Scientist: The target is a DUF2508 family protein from Lachnospiraceae. Its site is a helical surface with hydrophobic side chains set among charged ones, and the binder is a nanobody.

Target: MVIKDVKKRIEELENIYDNMIKIQEYCLRNEDAKEYIQKIEEAAHLNNTLRNLASGTARYIRAEILRLQDIINNAVVKIN

Starting binder: EVQLVESGGGLVQAGGSLRLSCVASGITYKNLKMAWYRQPPGNERDWVATIIGDATLYADSVKGRFTVSRDNAKNTLYLQMNSLEPEDTATYYCWDDYYDIWGQGTLVTVSS

Computed backbone of the complex, before any changes:
Amino acid sequence: MVIKDVKKRIEELENIYDNMIKIQEYCLRNEDAKEYIQKIEEAAHLNNTLRNLASGTARYIRAEILRLQDIINNAVVKIN
Amino acid sequence: EVQLVESGGGLVQAGGSLRLSCVASGITYKNLKMAWYRQPPGNERDWVATIIGDATLYADSVKGRFTVSRDNAKNTLYLQMNSLEPEDTATYYCWDDYYDIWGQGTLVTVSS
Repeated sequence: MVIKDVKKRIEELENIYDNMIKIQEYCLRNEDAKEYIQKIEEAAHLNNTLRNLASGTARYIRAEILRLQDIINNAVVKIN
Repeated sequence: EVQLVESGGGLVQAGGSLRLSCVASGITYKNLKMAWYRQPPGNERDWVATIIGDATLYADSVKGRFTVSRDNAKNTLYLQMNSLEPEDTATYYCWDDYYDIWGQGTLVTVSS
């Protein structure tokens, strides 16, 4: 395993993390704008569910990024 | 190393206002999702407010009284606290989602 491959994977995960954050922001904007979706109870529930799911996914991805960064740190120590 | 440093806490009379700052330093990754928490004396840390991009979310107990904002040029998160009540007394912490780190906190004491 080459350190540059791990760094590339981190970049990919960071892009997904960013997208999960954008989904959360979008869902919050729907809540603030008093959109038609917020006036239908089922649709409002789905919007909140999507925001919570995106939040959980972002947290999982962040944990994986931290794990990969630790792999890089350990590999550098072993080589040096 | 990424660090968060809160400031702006102090003693304030009930009904007063206070603005807290949280400065992020070190090599940072955008800081797109950040939050304020508070820990009242002898109690658990409670969520106060979250900012995600430009969107905000508040705990019911502070809604309408507190405003979270940020200045990305200064890597600073703000919490504007108005109409303060004695139950707002706590140590206030900022938190960053990407780094999963906390500041050391700033004490706010609201007296009657």

Colleague: The structures, and every verdict on binding, are computed rather than measured. Numbering runs sequentially along each chain. Substituted residues are the binder's, and the partners they touch are the target's.

Scientist: In CDR3, D97 hydrogen-bonds to Y17 and pairs with R62, while Y98 touches E14, Y17 and I65. Is the D97E/Y98N mutant a stronger binder?

Colleague: No, it is predicted to be far weaker. No reliable pose emerges, so lost aromatic packing is only a possible cause.

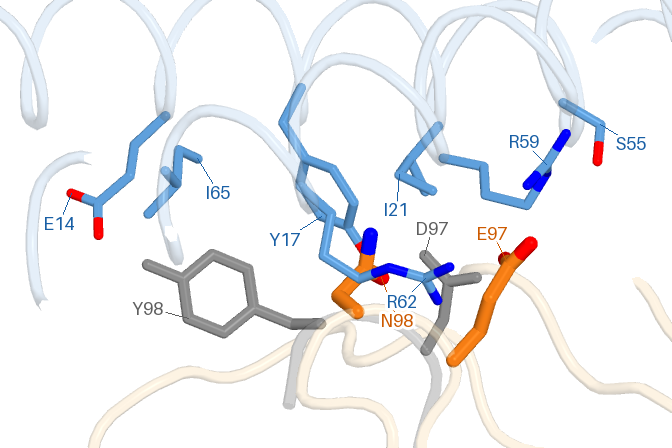
D97E and Y98N overlaid on the earlier pose near Y17 and R62, with old side chains gray, new ones orange and target residues blue. Dashes in these pictures mark polar contacts in a single prediction; a bond that most other predictions lack is treated as absent in the text.

Scientist: In CDR2, G53 grazes E25, and A55 rests on E25 and L28. Is G53L/A55Y favourable or unfavourable for binding?

Colleague: Favourable, by prediction, and it becomes the current lead. L53 lies against I21, K22 and E25. Y55 extends to R29 and hydrogen-bonds to D32, and binder D54 moves away from E25. Fuller packing and less repulsion may both contribute.

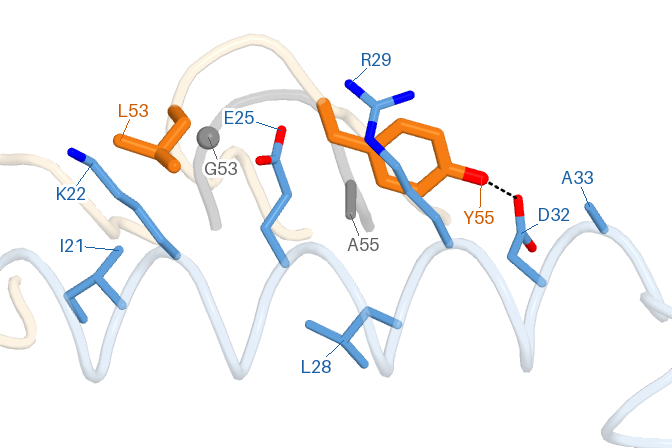
G53L and A55Y beside target I21, E25, L28 and D32.

Scientist: Y29 in CDR1 touches E14 and Y17 and hydrogen-bonds to D18, while Y55 spans E25 to D32. Were the binder to carry Y29F/Y55G, how would it fare?

Colleague: Likely worse than the current lead. F29 has no stable contact, and G55 offers just a backbone bond to E25. The missing hydroxyl at 29 or ring at 55 could be responsible.

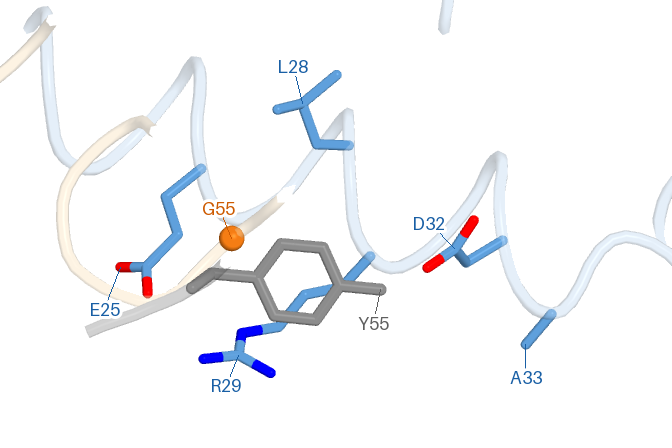
Y55G beside target E25, L28 and D32.

Scientist: K30 pairs with D18, Y55 bonds to D32, and Y98 to E14 and Y17. How does K30R/Y55W/Y98D affect the favourability of binding?

Colleague: It drops sharply in the prediction. R30 keeps the salt bridge, and W55 packs without the hydrogen bond. D98 still meets Y17, but binder D97 loses its Y17 bond and R62 salt bridge, perhaps unsettled by a neighbouring acid.

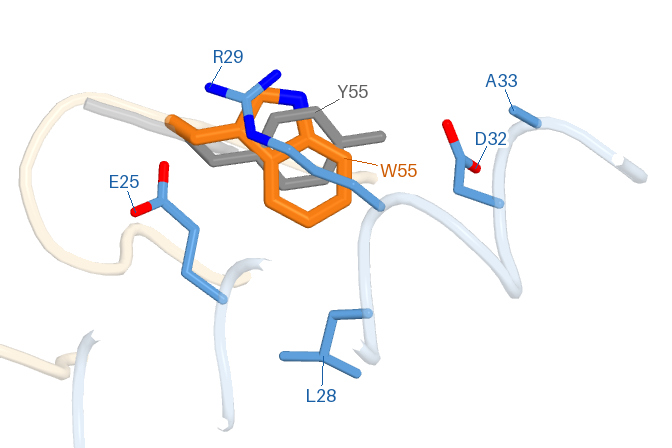
Y55W beside target L28, R29 and D32.

Scientist: Y99 brushes L66, and D100 forms a salt bridge with R62. Would Y99W/D100L help or hurt the interaction?

Colleague: It is expected to hurt. W99 still hardly reaches L66, and L100 rests on R62 and L66. That packing apparently fails to repay the lost charge pair.

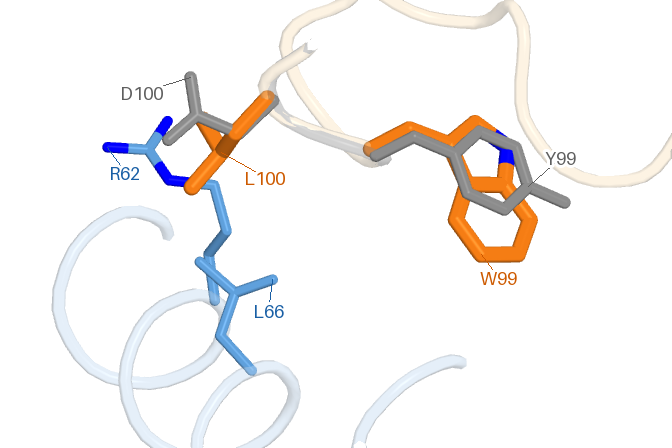
Y99W and D100L near target R62 and L66, with the old binder overlaid on the new pose.

Scientist: L53 contacts I21, K22 and E25, while T56 has no lasting partner. Is L53R/T56P an improvement or a regression?

Colleague: Neither; it is predicted to perform on par, so the current lead stays. P56 remains off the target. R53 keeps the packing and pairs with E25, but lies near positive K22, which may cancel the gain.

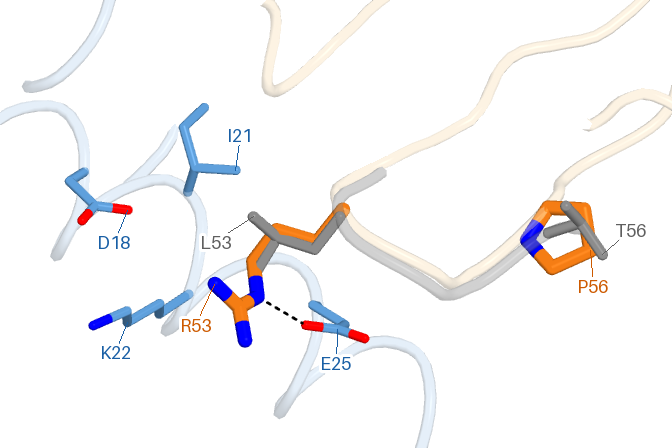
L53R and T56P with target I21, K22 and E25.

Scientist: I52 sits among I21, Q24, E25 and L28, and both Y55 and L57 touch L28. Is the I52E/Y55N/L57G mutant a stronger binder?

Colleague: No, it is computed to be much weaker, with no dependable pose. Stripping hydrophobic cover from L28 while putting an acid near E25 is plausibly costly.

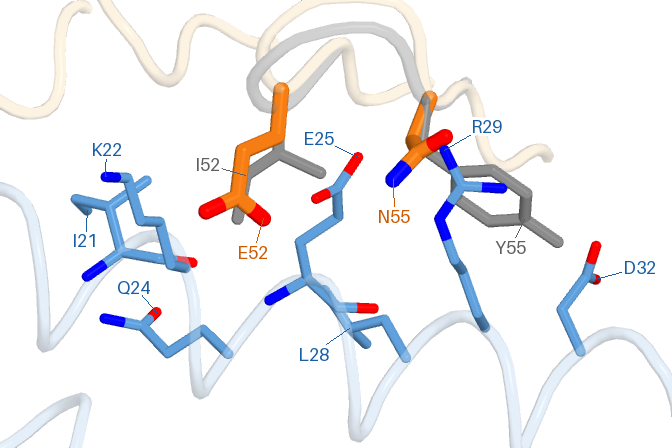
I52E and Y55N overlaid on the earlier pose near target I21, E25 and L28.

Scientist: Y29 bonds to D18, Y98 touches E14, Y17 and I65, and D100 pairs with R62. Is Y29H/Y98V/D100S favourable or unfavourable?

Colleague: Unfavourable, as modelled. H29 preserves the D18 bond, but V98 touches only Y17, S100 scarcely meets R62, and binder K30 loses D18. A smaller footprint and lost salt bridges probably add up.

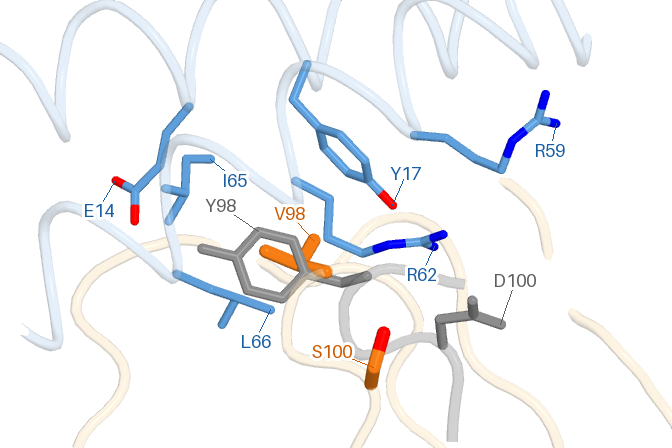
Y98V and D100S beside target Y17, R62 and I65.

Scientist: K33 touches I21 and bonds to Q24, L53 contacts I21, K22 and E25, and Y55 spans E25 to D32. How would a binder carrying K33Y/L53I/Y55S fare?

Colleague: Likely better, and it becomes the current lead. Y33 and I53 retain their positions' packing partners, while S55 hydrogen-bonds to E25 through side chain and backbone. Binder L57 reaches D32 and framework D60 pairs with K34, though CDR3 loses some polar contacts. The smaller serine may let this side settle closer, but no substitution is isolated.

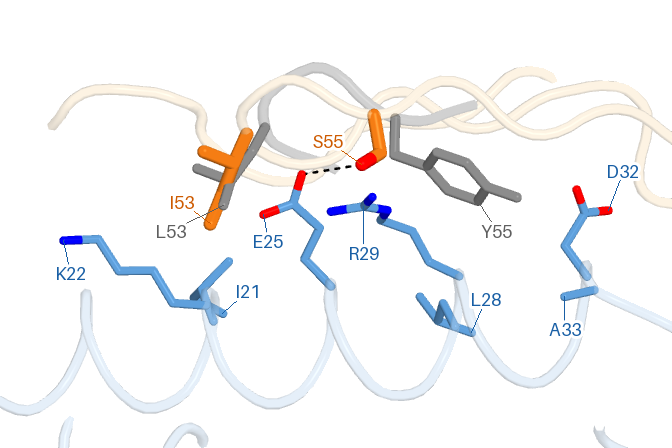
L53I and Y55S beside target I21, E25 and R29.

Scientist: L32 lies against D18 and I21, and L57 against L28 and D32. How does L32V/L57N affect the favourability of binding?

Colleague: It is predicted to go down. V32 hardly reaches I21, though N57 keeps both partners. Binder I52 loses I21, and framework K63 loses its salt bridge to D32. Looser packing around I21 is one likely cause.

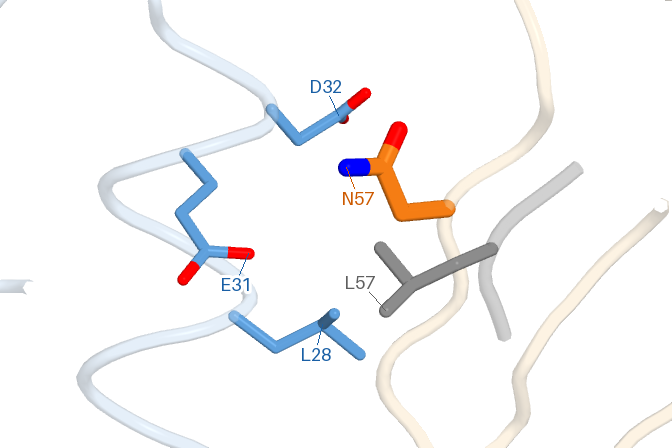
L57N beside target L28, E31 and D32.

Scientist: Y29 bonds to D18 and the E14 backbone, S55 to E25, and D97 to Y17, R62 and now R59. Would Y29F/S55G/D97N help or hurt?

Colleague: Hurt badly, the prediction says, leaving no trustworthy pose. Two hydroxyls and a charge disappear, which suggests those polar contacts matter collectively.

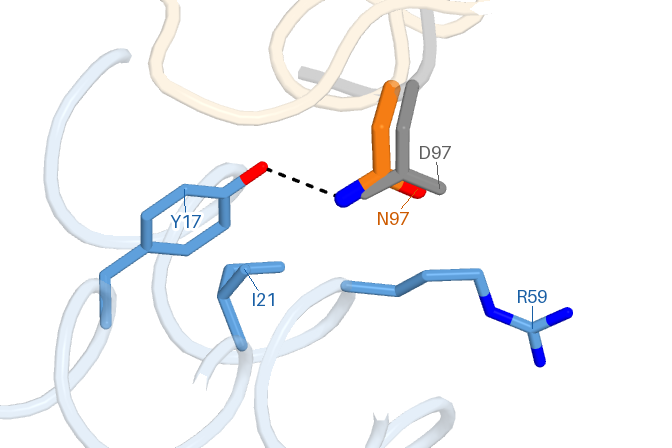
D97N with target Y17, I21 and R59.

Scientist: Y29 rests on E14, Y17 and D18, Y33 on I21, and L57 on L28 and D32. Is Y29L/Y33N/L57Y an improvement or a regression?

Colleague: A large predicted regression. Y57 keeps its partners, but L29 disengages, N33 only skims Q24, and binder K30 and L32 lose their contacts. The damage seems centred on CDR1.

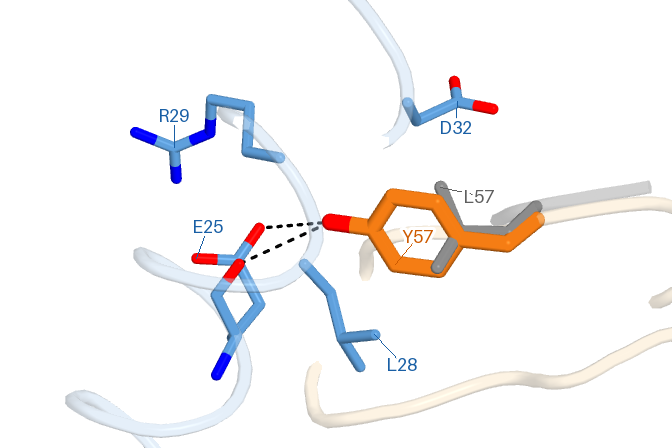
L57Y beside target L28 and D32.

Scientist: S55 bonds to E25, and L57 covers L28 and D32. Is the S55G/L57P mutant a stronger binder?

Colleague: No, it is expected to be far weaker, and its placement is uncertain. Glycine removes the hydroxyl, and proline may distort the CDR2 backbone.

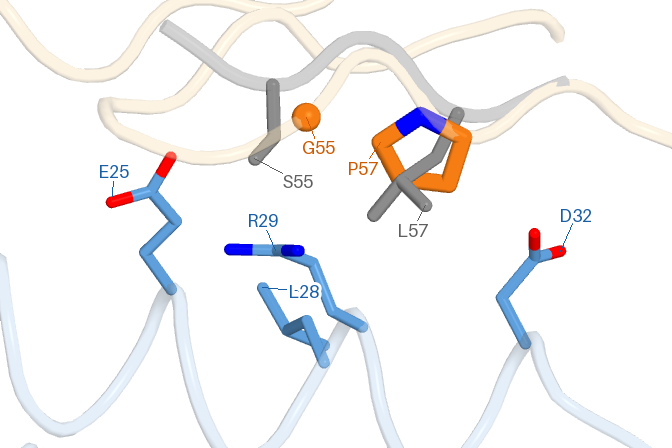
S55G and L57P overlaid on the earlier pose near target E25, L28 and D32.

Scientist: L57 touches L28 and D32, Y98 lies against Y17 and R62, and D100 now pairs with R59. Is L57T/Y98W/D100Y favourable or unfavourable?

Colleague: Strongly unfavourable, as computed. T57 keeps only L28, W98 adds I65, and Y100 trades the salt bridge for a hydrogen bond and packing. Binder Y33 and I52 both lose I21, so a bulkier CDR3 may lever the centre away.

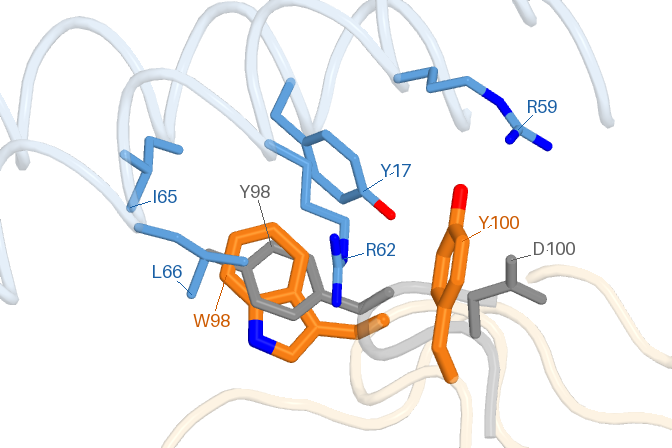
Y98W and D100Y beside target Y17, R59 and R62.

Scientist: K30 pairs with D18, D54 makes a backbone bond to E25, and D97 engages Y17, R59 and R62. How would a binder carrying K30H/D54K/D97W fare?

Colleague: Likely far worse. H30 loses contact and K54 only grazes E25. W97 packs widely, including on target I21, S55 and R59, but the salt bridges to D18, K34 and R59 vanish, which probably outweighs that.

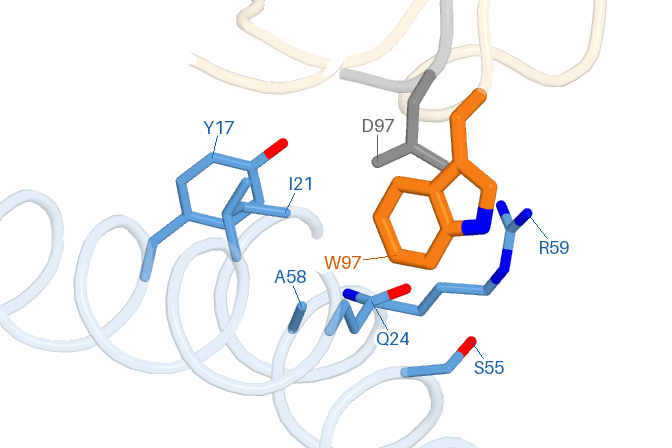
D97W beside target I21, S55, A58 and R59.

Scientist: Y33 rests on I21, and Y98 on Y17 and R62. How does Y33P/Y98R affect the favourability of binding?

Colleague: It falls steeply in the model. P33 still touches I21 and R98 gains a salt bridge to E14, but binder K30 and L32 lose their hold. Proline may be reshaping CDR1.

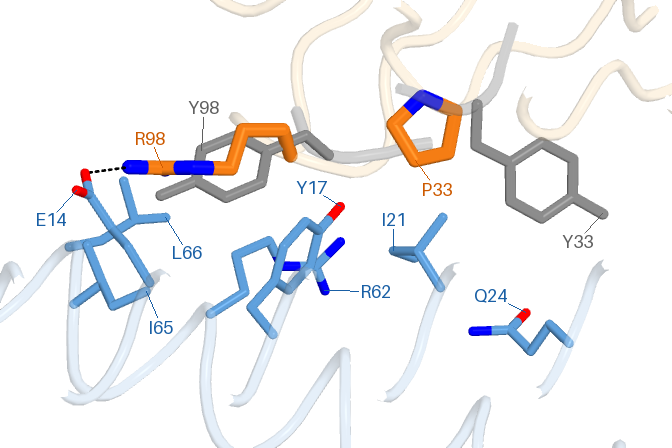
Y33P and Y98R beside target E14, Y17 and I21.

Scientist: Y29 bonds to E14 and D18, while L32 and I52 flank I21. Would Y29V/L32Q/I52S help or hurt?

Colleague: It is predicted to hurt greatly, with no convincing pose. Polar side chains presumably suit I21 poorly, and valine cannot replace tyrosine's hydrogen bonds.

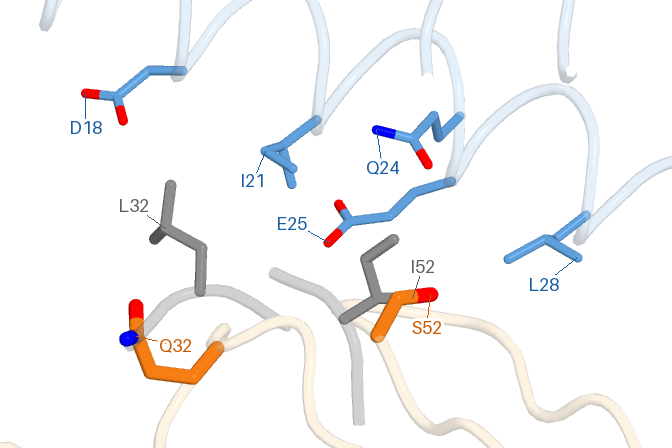
L32Q and I52S with target D18, I21 and L28.

Scientist: L32 touches D18 and I21, I52 spans I21 to L28, and Y98 meets Y17 and R62. Is L32T/I52K/Y98R an improvement or a regression?

Colleague: A severe regression, by prediction. There are no reliable contacts to explain it, though burying lysine against I21 and L28 could be costly.

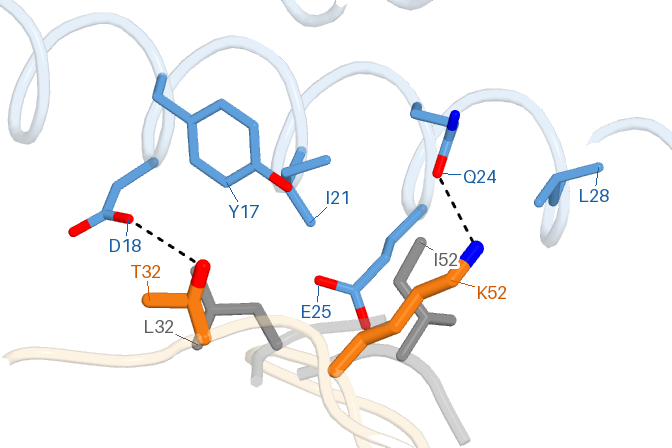
L32T and I52K with target D18, I21 and L28.

Scientist: I52 and L57 share L28, and D97 pairs with R59. Is the I52Y/L57I/D97R mutant a stronger binder?

Colleague: No, it is modelled as much weaker, without a settled pose. Tyrosine may crowd position 52, and arginine may repel target R59 and R62.

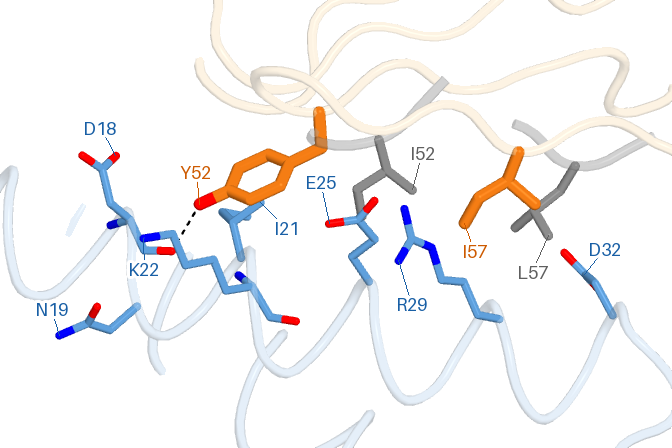
I52Y and L57I with target I21, E25 and D32.

Scientist: Which design is best overall?

Colleague: The one carrying K33Y, G53I and A55S relative to the start. It is predicted to be far better than the starting binder, with moderate confidence in its interface.

Final binder: EVQLVESGGGLVQAGGSLRLSCVASGITYKNLYMAWYRQPPGNERDWVATIIIDSTLYADSVKGRFTVSRDNAKNTLYLQMNSLEPEDTATYYCWDDYYDIWGQGTLVTVSS

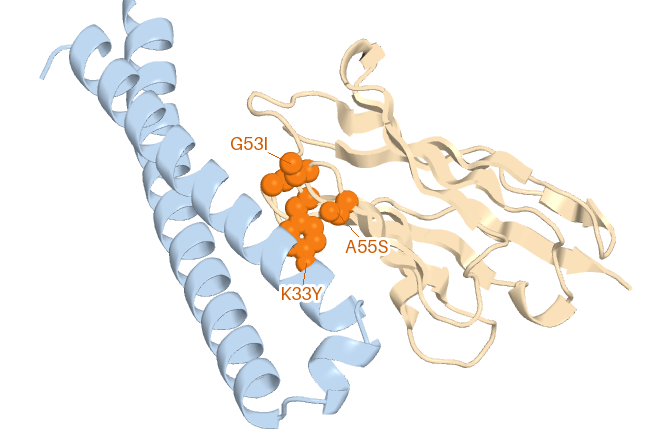
The final complex, with the target pale blue, the binder pale orange and side chains that differ from the start as orange spheres.

Scientist: What does this target want from a binder?

Colleague: The predictions favor hydrophobic cover over target I21 and L28, supplied by binder L32, Y33, I52, I53 and L57. Position 53 seems to need a side chain long enough to pack, with some freedom in its chemistry. At 55, tyrosine and serine each appear in an improved design, and each makes a side-chain hydrogen bond.

Around that centre, they favor matched partners: the hydroxyl of binder Y29 and the positive charge of K30 toward target D18, the ring of binder Y98 against target Y17, and acids at binder 97 and 100 facing target R59 and R62. Framework D60 and K63 add salt bridges at the edge.

They disfavor polar replacements at 32 and 52, proline at 33 or 57, giving up tyrosine at 29 or 98, and trading the CDR3 acids for bulk. Every mutant combines substitutions, so these preferences for individual positions remain inferences.